Mutating an antibody Fv against ribonuclease P protein component 4

The antibody covers a largely hydrophobic loop and an adjoining helical surface, where nonpolar patches lie among charged and polar side chains. The target is ribonuclease P protein component 4 from the Asgard group. None of these binders has been made or assayed; structures and outcomes alike are computed.

Target: MPNNERSPQRTRKRKNRKHRFQVLSQEDYEAQIVSLLKKADEIISKDMDKAQQFAKQARKIQMKTRIKFPPEWKKRFCKHCRTFLYPGINCRVRLSSTNRVIAIKCNHCNKYTRIPYYRSKEAKNELQY

Starting Fv: VH: QVQLQESGPGLVKPSETLSLTCTVSGFSVGKSYWHWVRQAPGKGLEWLGVINEKGRTSYNTPFTSRLTISVDTSKNQFSLKLSSVTAADTAVYYCARFSVANPNHWGQGTLVTVSS VL: EIVLTQSPDFQSVTPKEKVTITCRASQSVGYMLHWYQQKPDQSPKLLIKHADELASGIPSRFSGSGSGTDFTLTINSLEAEDAATYYCQQVYGSPVTFGQGTKLEIK

Predicted starting complex, target first:
């Protein structure tokens, strides 16, 4: 008995929300991301454009693979314009004791990102940025 | 250290199924991505497919209807089956691991001839 | 499918000269491109990973450069043992693809 009585649904294969199959492991992609970010960090004082290219590629890999950046690298991107940040070169970092935050100004888009911190030395020893 | 070794018949008749096994030593087959690549005599490298640590596969487009890659964790092996072979499937077959975080590994290759 | 096109297909080269092999991708692969050396009756051997990172145990006369769509393998001072076929490989997307190969001979 034929089982193809119904007209095939046009969307059964194309509407699938299959993400592209990854040909390398998550560990391999994470290593590539970290390698690219280290290259960006090392060259940014000499070649800003190349540093941003390295960082942009790391973000492309992250978006493709859904790998989360390590926390220490996540703060190195402006959350507004996504520029890779190096304090003293393309962003400014200051402490705001009044508001208990670390303020990071991106020199590319001129917007601030604020990260909370503790004020006392004893509190700083227990909780560090 | 990690080693990959292909095994299987070197001669397969047309229309039959080519079947190869890659034995992995020094690493768990269930914890990486494993690839098959072939090379026809005098020709370039052709990727066939991959199996991931969850048993999911992706095959190169010309092979999607004929190729099966599978894993046997109890023997620490992964395998290739290519059905309905013709003379065009004569090649050296390699199993491989394309890791950038870890050493890149290839088997030594095994020639499979498709002939009457 | 990402097509990799190597140039040249074949080159006959005098020892100690500099050799340059190019690989062009049909779409960006970022830095996810590798270079292999293959001698007759041998498995491919990794030379360069990540477009520009020398693989362990590979002589420093080999180097790689490029990103995105245009990549170069350089052999700074060719040795006799460098006679082989060279392949680029992208691992950015499925399917994994290789260039058609570049055969180097010593003349």
């Amino acid at each position: 008995m034929p089982n193809n009585e119904r007209s095939p649904q046009r969307t059964r294969k194309r509407k699938n929300r299959k993400h592209r199959f990854q040909v390398l492991s998550q560990e391999d992609y994470e290593a590539q991301i970290v390698s690219l970010l280290k290259k960006a960090d090392e060259i940014i004082s000499k070649d800003m454009d190349k540093a941003q290219q390295f960082a942009k590629q790391a973000r492309k890999i992250q978006m493709k693979t859904r790998i989360k950046f390590p926390p220490e690298w996540k703060k190195r991107f402006c959350k507004h314009c996504r520029t890779f940040l190096y304090p003293g070169i393309n962003c400014r970092v200051r402490l705001s004791s009044t508001n208990r935050v670390i303020a990071i100004k991106c020199n590319h888009c001129n917007k601030y990102t604020r990260i909370p911190y503790y004020r006392s030395k004893e509190a700083k020893n227990e909780l560090q940025y | 250290q990690v080693q990959l070794q292909e095994s299987g018949p070197g001669l397969v008749k047309p229309s039959e199924t080519l079947s190869l096994t890659c034995t992995v030593s020094g690493f768990s087959v269930g914890k990486s991505y494993w690839h098959w690549v072939r090379q026809a005599p005098g020709k370039g490298l052709e990727w066939l497919g991959v199996i991931n640590e969850k048993g999911r596969t992706s095959y190169n487009t010309p092979f999607t209807s004929r190729l099966t890659i599978s894993v046997d964790t109890s023997k620490n092996q992964f395998s290739l089956k290519l059905s309905s072979v013709t003379a065009a499937d004569t090649a050296v077959y390699y199993c491989a691991r394309f890791s950038v975080a870890n050493p890149n590994h290839w088997g030594q290759g095994t020639l499979v001839t498709v002939s009457s | 499918e990402i097509v990799l096109t190597q140039s040249p297909d074949f080159q006959s080269v005098t020892p100690k000269e500099k050799v340059t092999i190019t690989c062009r991708a049909s779409q960006s692969v970022g830095y996810m491109l590798h270079w292999y050396q293959q001698k007759p009756d041998q498995s491919p051997k990794l030379l360069i990973k990540h477009a520009d990172e020398l693989a362990s145990g590979i002589p420093s006369r080999f180097s790689g450069s490029g990103s995105g769509t245009d990549f170069t393998l350089t052999i700074n001072s060719l040795e006799a043992e460098d006679a082989a076929t060279y392949y680029c490989q992208q691992v950015y997307g499925s399917p994994v693809t290789f260039g058609q190969g570049t055969k180097l001979e010593i003349k």

Binder residues are marked HC or LC for heavy or light chain and numbered sequentially along each; unmarked residues are the target's. Initially, HC CDR1 and CDR2 hold the loop from F21 to S25, HC CDR3 hydrogen-bonds to D28, and the LC lies across the helices. Each step starts from the parent, the best design so far, and only improvements are carried forward.

HC S58E is predicted to make the Fv bind about as well as before. Serine and glutamate both rest against F21, so this CDR2 position appears to tolerate a charge without profiting from it.

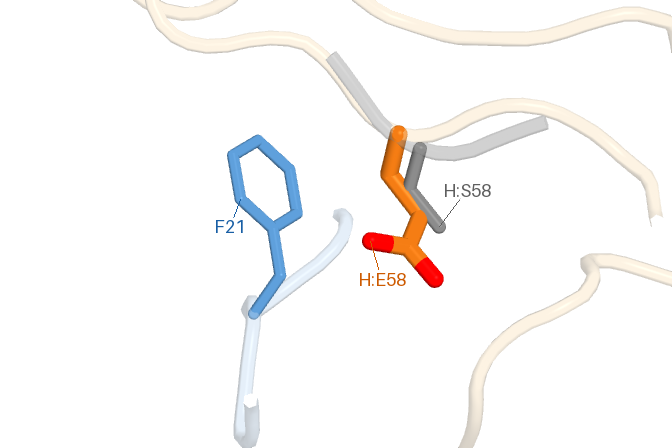
HC S58E beside F21, with the old side chain gray, the new one orange and target residues blue. Only one of the repeated predictions is pictured each time, with dashes for its possible hydrogen bonds; only those that persist from model to model count as bonds in the text.

If the binder takes on HC Y33E/HC T57S, its engagement is expected to suffer. The tyrosine spans V23, L24 and S25. Glutamate hydrogen-bonds to the S25 backbone but loses V23 and brings a negative charge near D28. That seems the likelier cause, since HC 57 only grazes F21 either way.

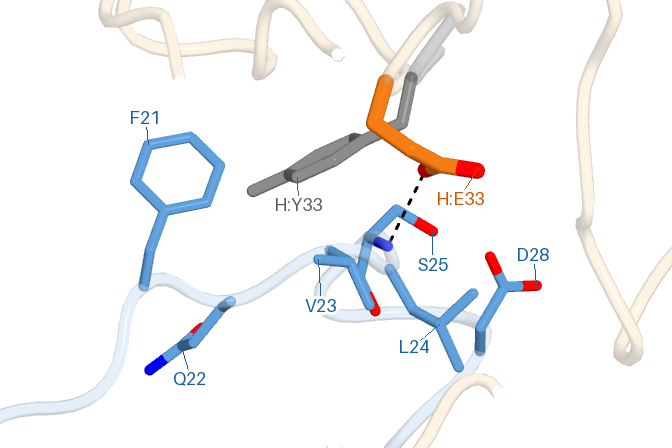
HC Y33E with V23, L24, S25 and D28.

After HC A101S, the modelled binding is looser. Alanine sits against E27 and D28, bonding to the latter through its backbone. Serine still hydrogen-bonds to D28 but loses the packing, suggesting that close fit matters more here than added polarity.

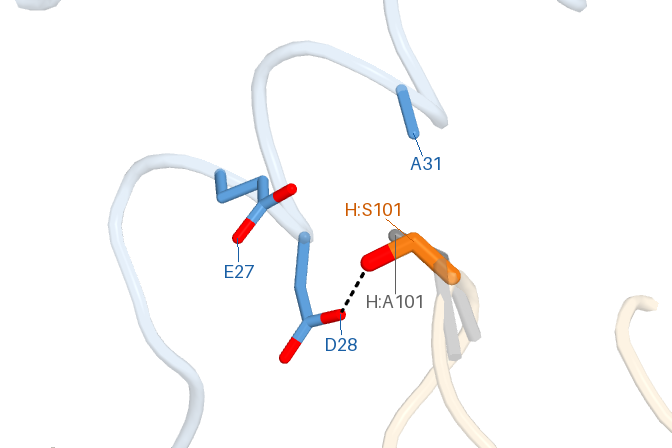
HC A101S with E27, D28 and A31.

When you put in HC S58E/LC M32A, predicted affinity holds about level. The glutamate again meets F21, while alanine gives up the methionine's contacts with Y29, Q32 and I61. The contacts do not explain why that costs so little.

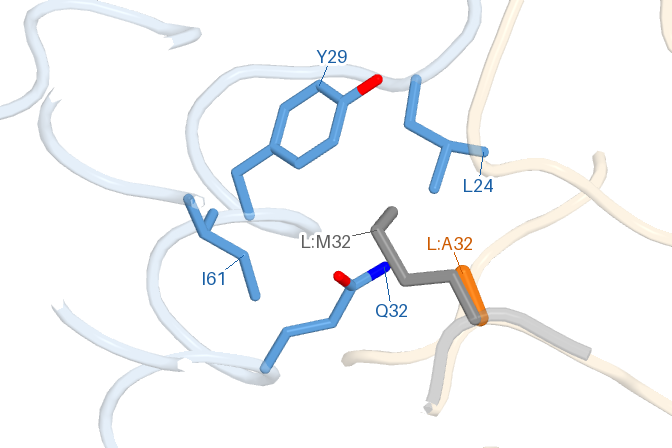
LC M32A with Y29, Q32 and I61.

The LC Y92R/LC S94D/LC V96E variant's affinity is estimated to be far below the parent's. In the parent's CDR3, LC Y92 holds K64, LC S94 skims F21 and V23, and LC V96 leans on V23. The variant cannot be placed reliably, so I can only suspect repulsion from K64 and the cost of putting acids against a hydrophobic loop.

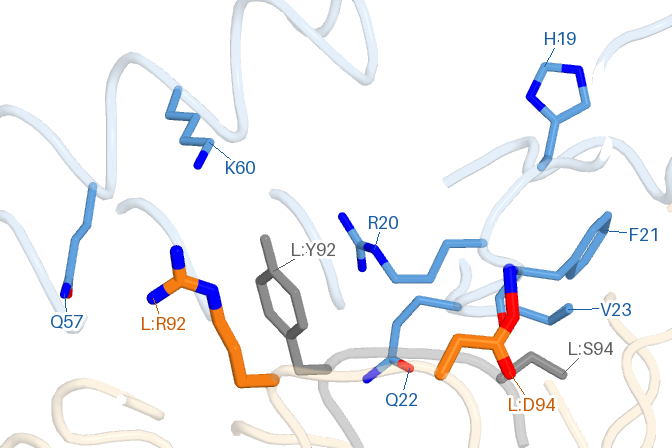
LC Y92R/LC S94D with H19 through V23, Q57 and K60.

In this binder, LC G30L/LC G93D boosts predicted binding and gives a new parent. Both glycines hardly reach the target. Now the CDR1 leucine lies against K60 and I61, and the CDR3 aspartate forms a salt bridge with R20. Added nonpolar surface and complementary charge could each account for the gain.

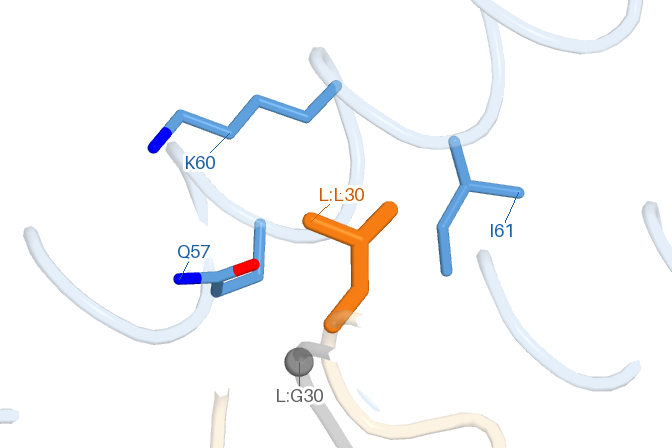
LC G30L with Q57, K60 and I61.

HC V50I/HC V100I/LC M32F is predicted to make the Fv bind worse. HC I50 adds V23 to its F21 contact, HC I100 trades Q32 for L24, and LC F32 gains L24 and Q32 while leaving K64. However, HC H35 loses its hydrogen bond to the V23 backbone, and HC A101 its packing against D28. The combined bulk may displace these neighbours.

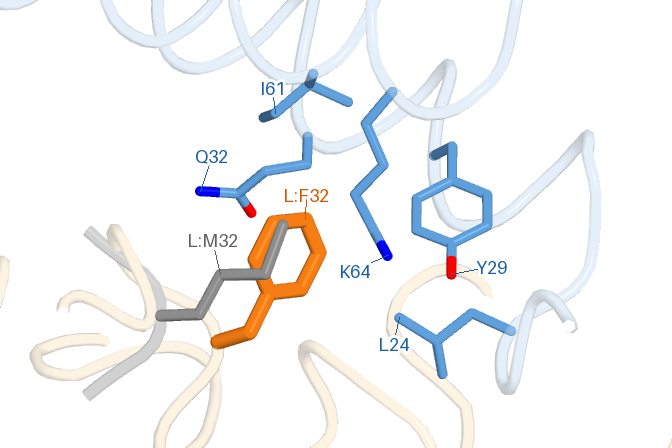
LC M32F with L24, Y29, Q32, I61 and K64.

With HC N52M/LC Y92W, engagement is expected to weaken. Methionine abandons the asparagine's contact with F21, and HC V50 and HC S58 lose that ring too. Tryptophan touches I61 and K64 but lacks the tyrosine's backbone hydrogen bond to K64, and LC M32 slips off I61. A bond gained between LC H50 and Q32 apparently cannot compensate.

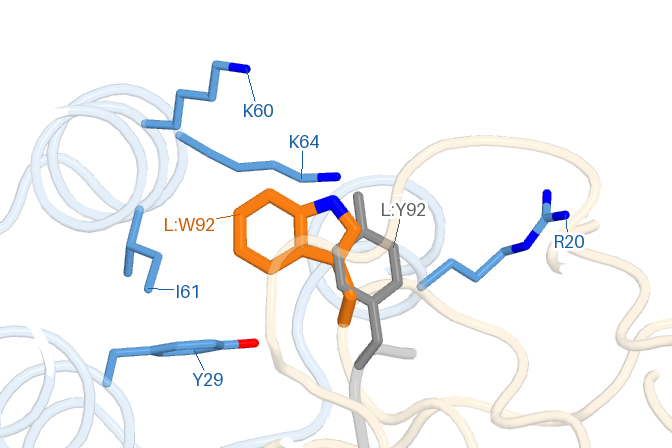
LC Y92W with Y29, I61 and K64.

After HC R56L/HC S99T/LC D93W, the computed binding is much looser. HC 56 stays marginal to F21, but threonine loses the serine's hydrogen bond to D28, and HC A101 lets go of D28 as well. Tryptophan removes the R20 salt bridge and offers only glancing contacts. Disturbing both polar anchors probably explains the size of the drop.

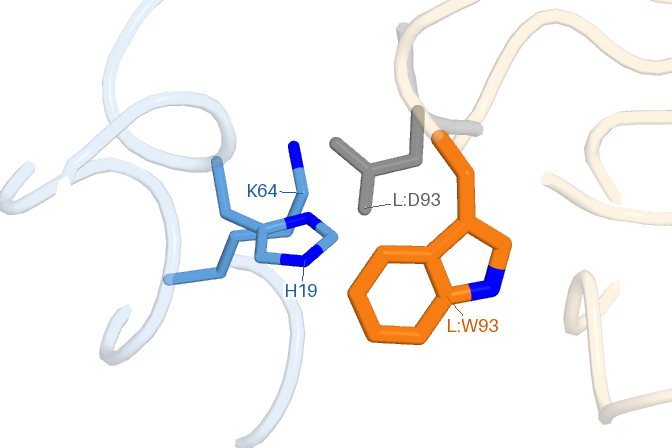
LC D93W with H19 and K64, the old binder superimposed on the new pose.

Put in HC F98W/LC Y92A, and predicted affinity falls sharply. In the parent, HC F98 just brushes L24 while LC Y92 holds K64. No dependable arrangement emerges for the variant, so crowding by tryptophan and loss of the tyrosine ring both remain conjectures.

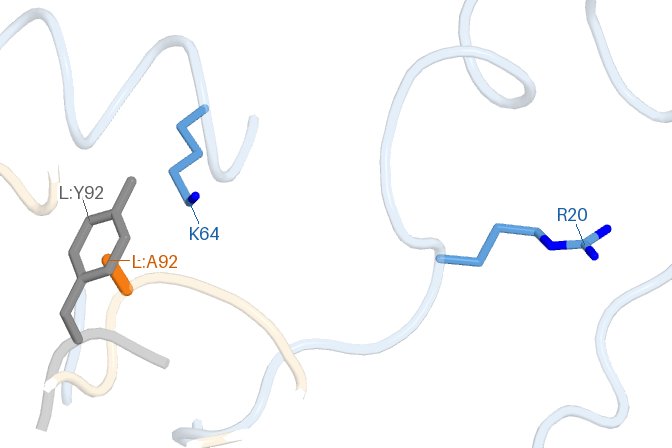
LC Y92A with R20 and K64.

For LC Y92Q alone, estimated affinity is far lower than the parent's. Glutamine only grazes Y29 and K64, the backbone bond to K64 goes, and HC A101 loses its packing against D28. The tyrosine ring seems to position its own backbone, and perhaps helps seat the whole Fv.

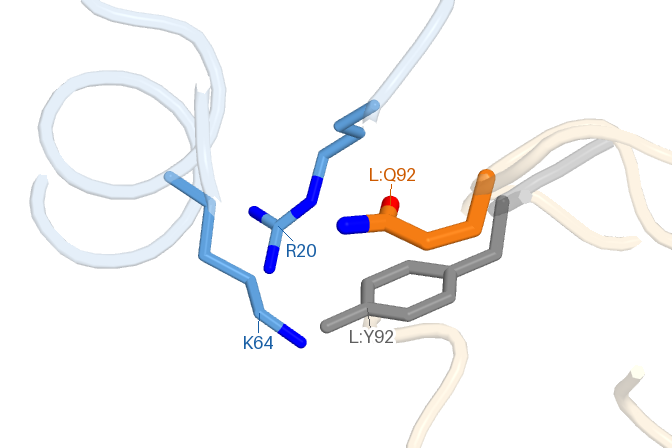
LC Y92Q with R20 and K64.

LC Y31Q strengthens predicted binding and joins the parent. Tyrosine lies against L36, F54 and Q57; glutamine keeps L36 and hydrogen-bonds to K39. Elsewhere, HC N102 bonds to E27, LC H50 bonds to Q32, and LC L30 reaches Q57. The slimmer amide suits the lysine and may let the surrounding loops settle closer.

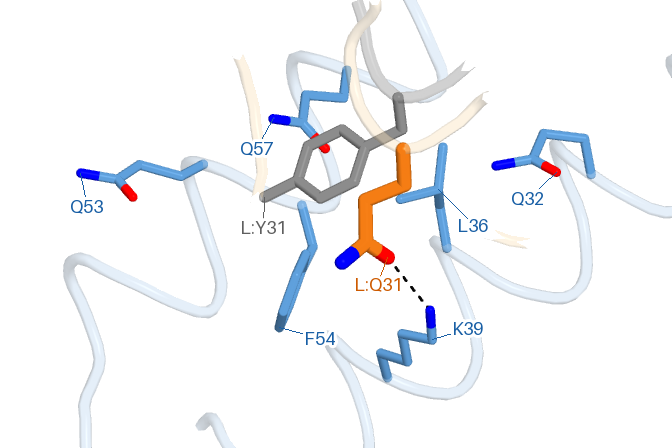
LC Y31Q with L36, K39, F54 and Q57.

HC V50M/HC A101Y/LC Q31Y is predicted to make the Fv bind far worse. The antibody shifts on the target, with methionine meeting V23 instead of F21. HC Y101 touches D28 and A31 but loses the backbone bond to D28, while the restored LC Y31 exchanges K39 for F54 and Q57. HC N52 also leaves F21, and hydrogen bonds to E27 and Q57 disappear. The larger residues may not fit the parent's orientation.

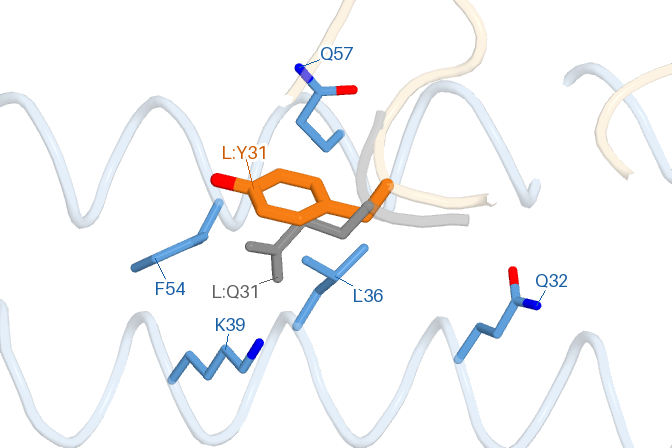
LC Q31Y with L36, K39, F54 and Q57.

If the binder takes on HC E53T/HC F98L/LC M32V, engagement is expected to improve, and all three are kept. HC 53 makes no stable contact before or after, and HC 98 still only brushes L24. Valine retains Q32 and I61 but drops Y29. Around them, HC W47 gains V23 and LC H50 gains A31 and S35, although LC H50 loses its Q32 hydrogen bond and HC V100 its D28 packing. This looks like a subtle reseating that cannot be credited to any one mutation.

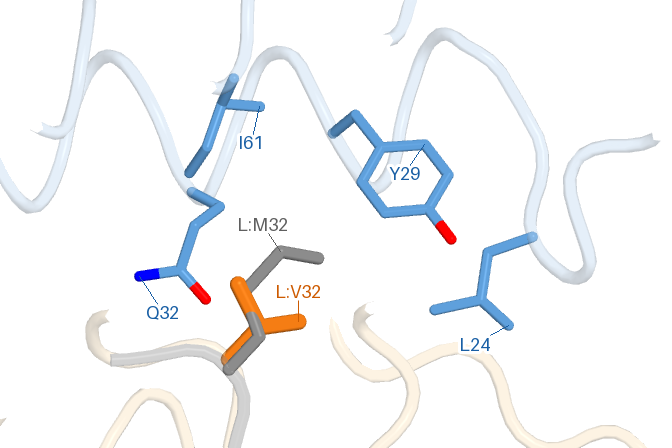
LC M32V with Y29, Q32 and I61.

After LC Q31M, the Fv is predicted to bind more loosely. The backbone bond to Q32 survives, but methionine leaves L36 and K39 for F54 and Q57, and LC L30, LC V32 and LC H50 all lose some packing. Since the side chains are similar in size, the amide's bond to K39 probably matters.

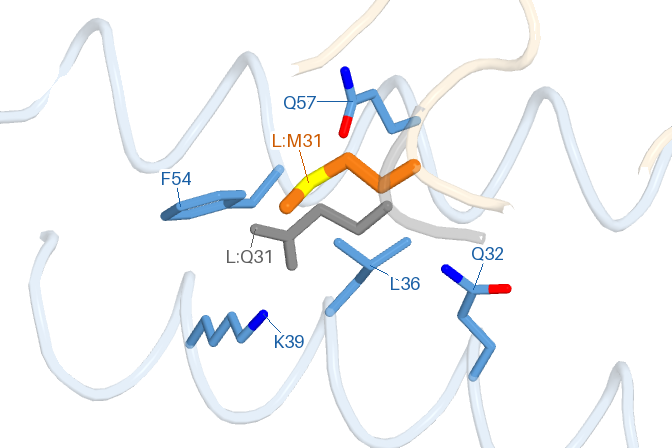
LC Q31M with Q32, L36, K39, F54 and Q57.

When you put in HC N102R/LC Q31Y, computed affinity falls steeply. Arginine turns the asparagine's hydrogen bond with E27 into a salt bridge. Tyrosine again forfeits K39, while LC H50 loses S35 and K39, and LC L30 loses Q57. The earlier comparison at LC 31 implicates tyrosine, though the long arginine may add to the damage.

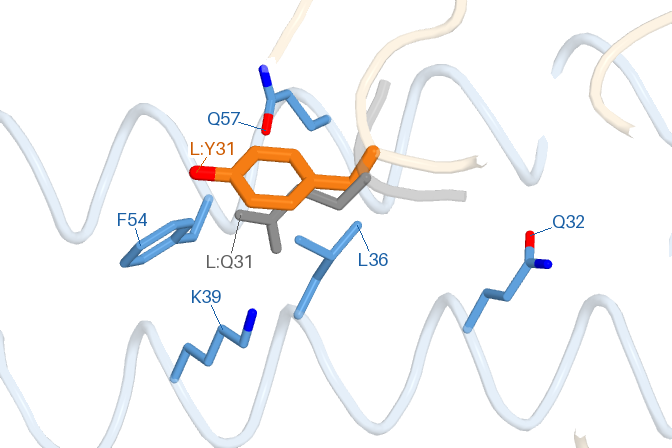
LC Q31Y with Q32, L36, K39, F54 and Q57.

The HC S58E/HC L98F/LC V32A variant's affinity is estimated to be lower than the parent's. HC 58 still meets F21, and HC 98 still skims L24. Alanine loses I61 and scarcely reaches Q32, and LC Q31 loses its backbone bond there. HC W47 leaves V23, and packing against D28 passes from HC A101 to HC V100. Because HC E58 with LC A32 is tolerated in the starting design, either the restored phenylalanine or a greater reliance on LC 32 in this parent could be responsible.

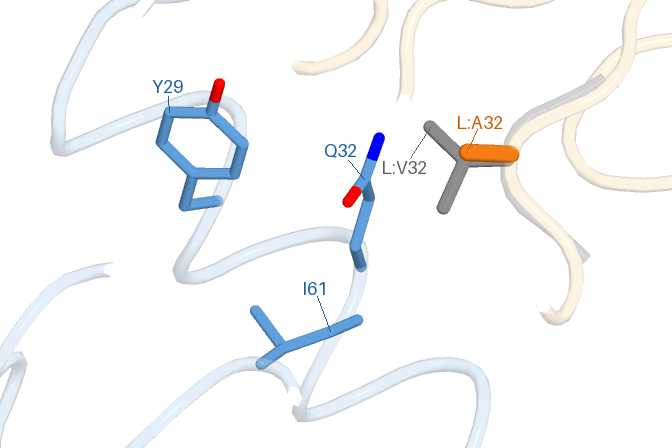
LC V32A with Y29, Q32 and I61.

The best design carries HC E53T/HC F98L and LC G30L/LC Y31Q/LC M32V/LC G93D. It is predicted to bind far better than the starting Fv, with a confidently modelled interface.

Final Fv: VH: QVQLQESGPGLVKPSETLSLTCTVSGFSVGKSYWHWVRQAPGKGLEWLGVINTKGRTSYNTPFTSRLTISVDTSKNQFSLKLSSVTAADTAVYYCARLSVANPNHWGQGTLVTVSS VL: EIVLTQSPDFQSVTPKEKVTITCRASQSVLQVLHWYQQKPDQSPKLLIKHADELASGIPSRFSGSGSGTDFTLTINSLEAEDAATYYCQQVYDSPVTFGQGTKLEIK

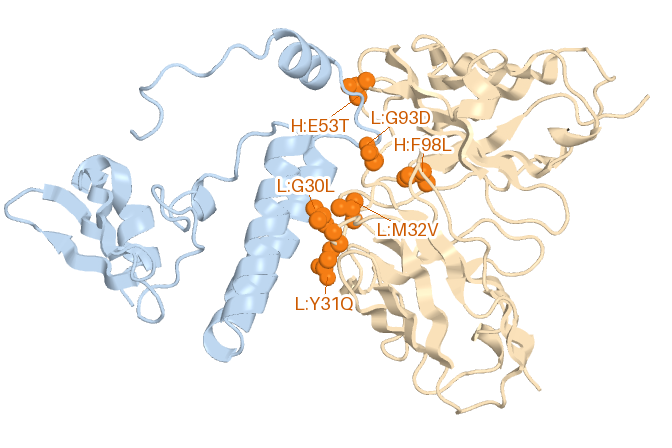
The final complex, with the target pale blue, the binder pale orange and side chains that differ from the start as orange spheres.

On the target's loop, the predictions favor surrounding F21 with HC V50, HC N52 and their CDR2 neighbours, and covering V23 to S25 with aromatic or aliphatic residues such as HC Y33, HC W47 and LC V96, while HC H35 bonds to the backbone. At E27 and D28 they favor compact, neutral residues that hydrogen-bond through side chain or backbone: HC S99, HC V100, HC A101 and HC N102.

Across the helices, they favor aliphatic LC L30 and LC V32 against I61, an amide at LC 31 and acids at LC 52 and LC 53 around K39, and tyrosine at LC 92 against K64. Aspartate at LC 93 suits its basic surroundings, although in the final model it lies against K64 instead of pairing with R20. The predictions argue against an acid near D28, extra bulk at HC 99 to HC 102, and replacing LC Y92 or LC Q31. On this surface, new contacts from a larger side chain seldom appear to repay the hydrogen bonds lost around it.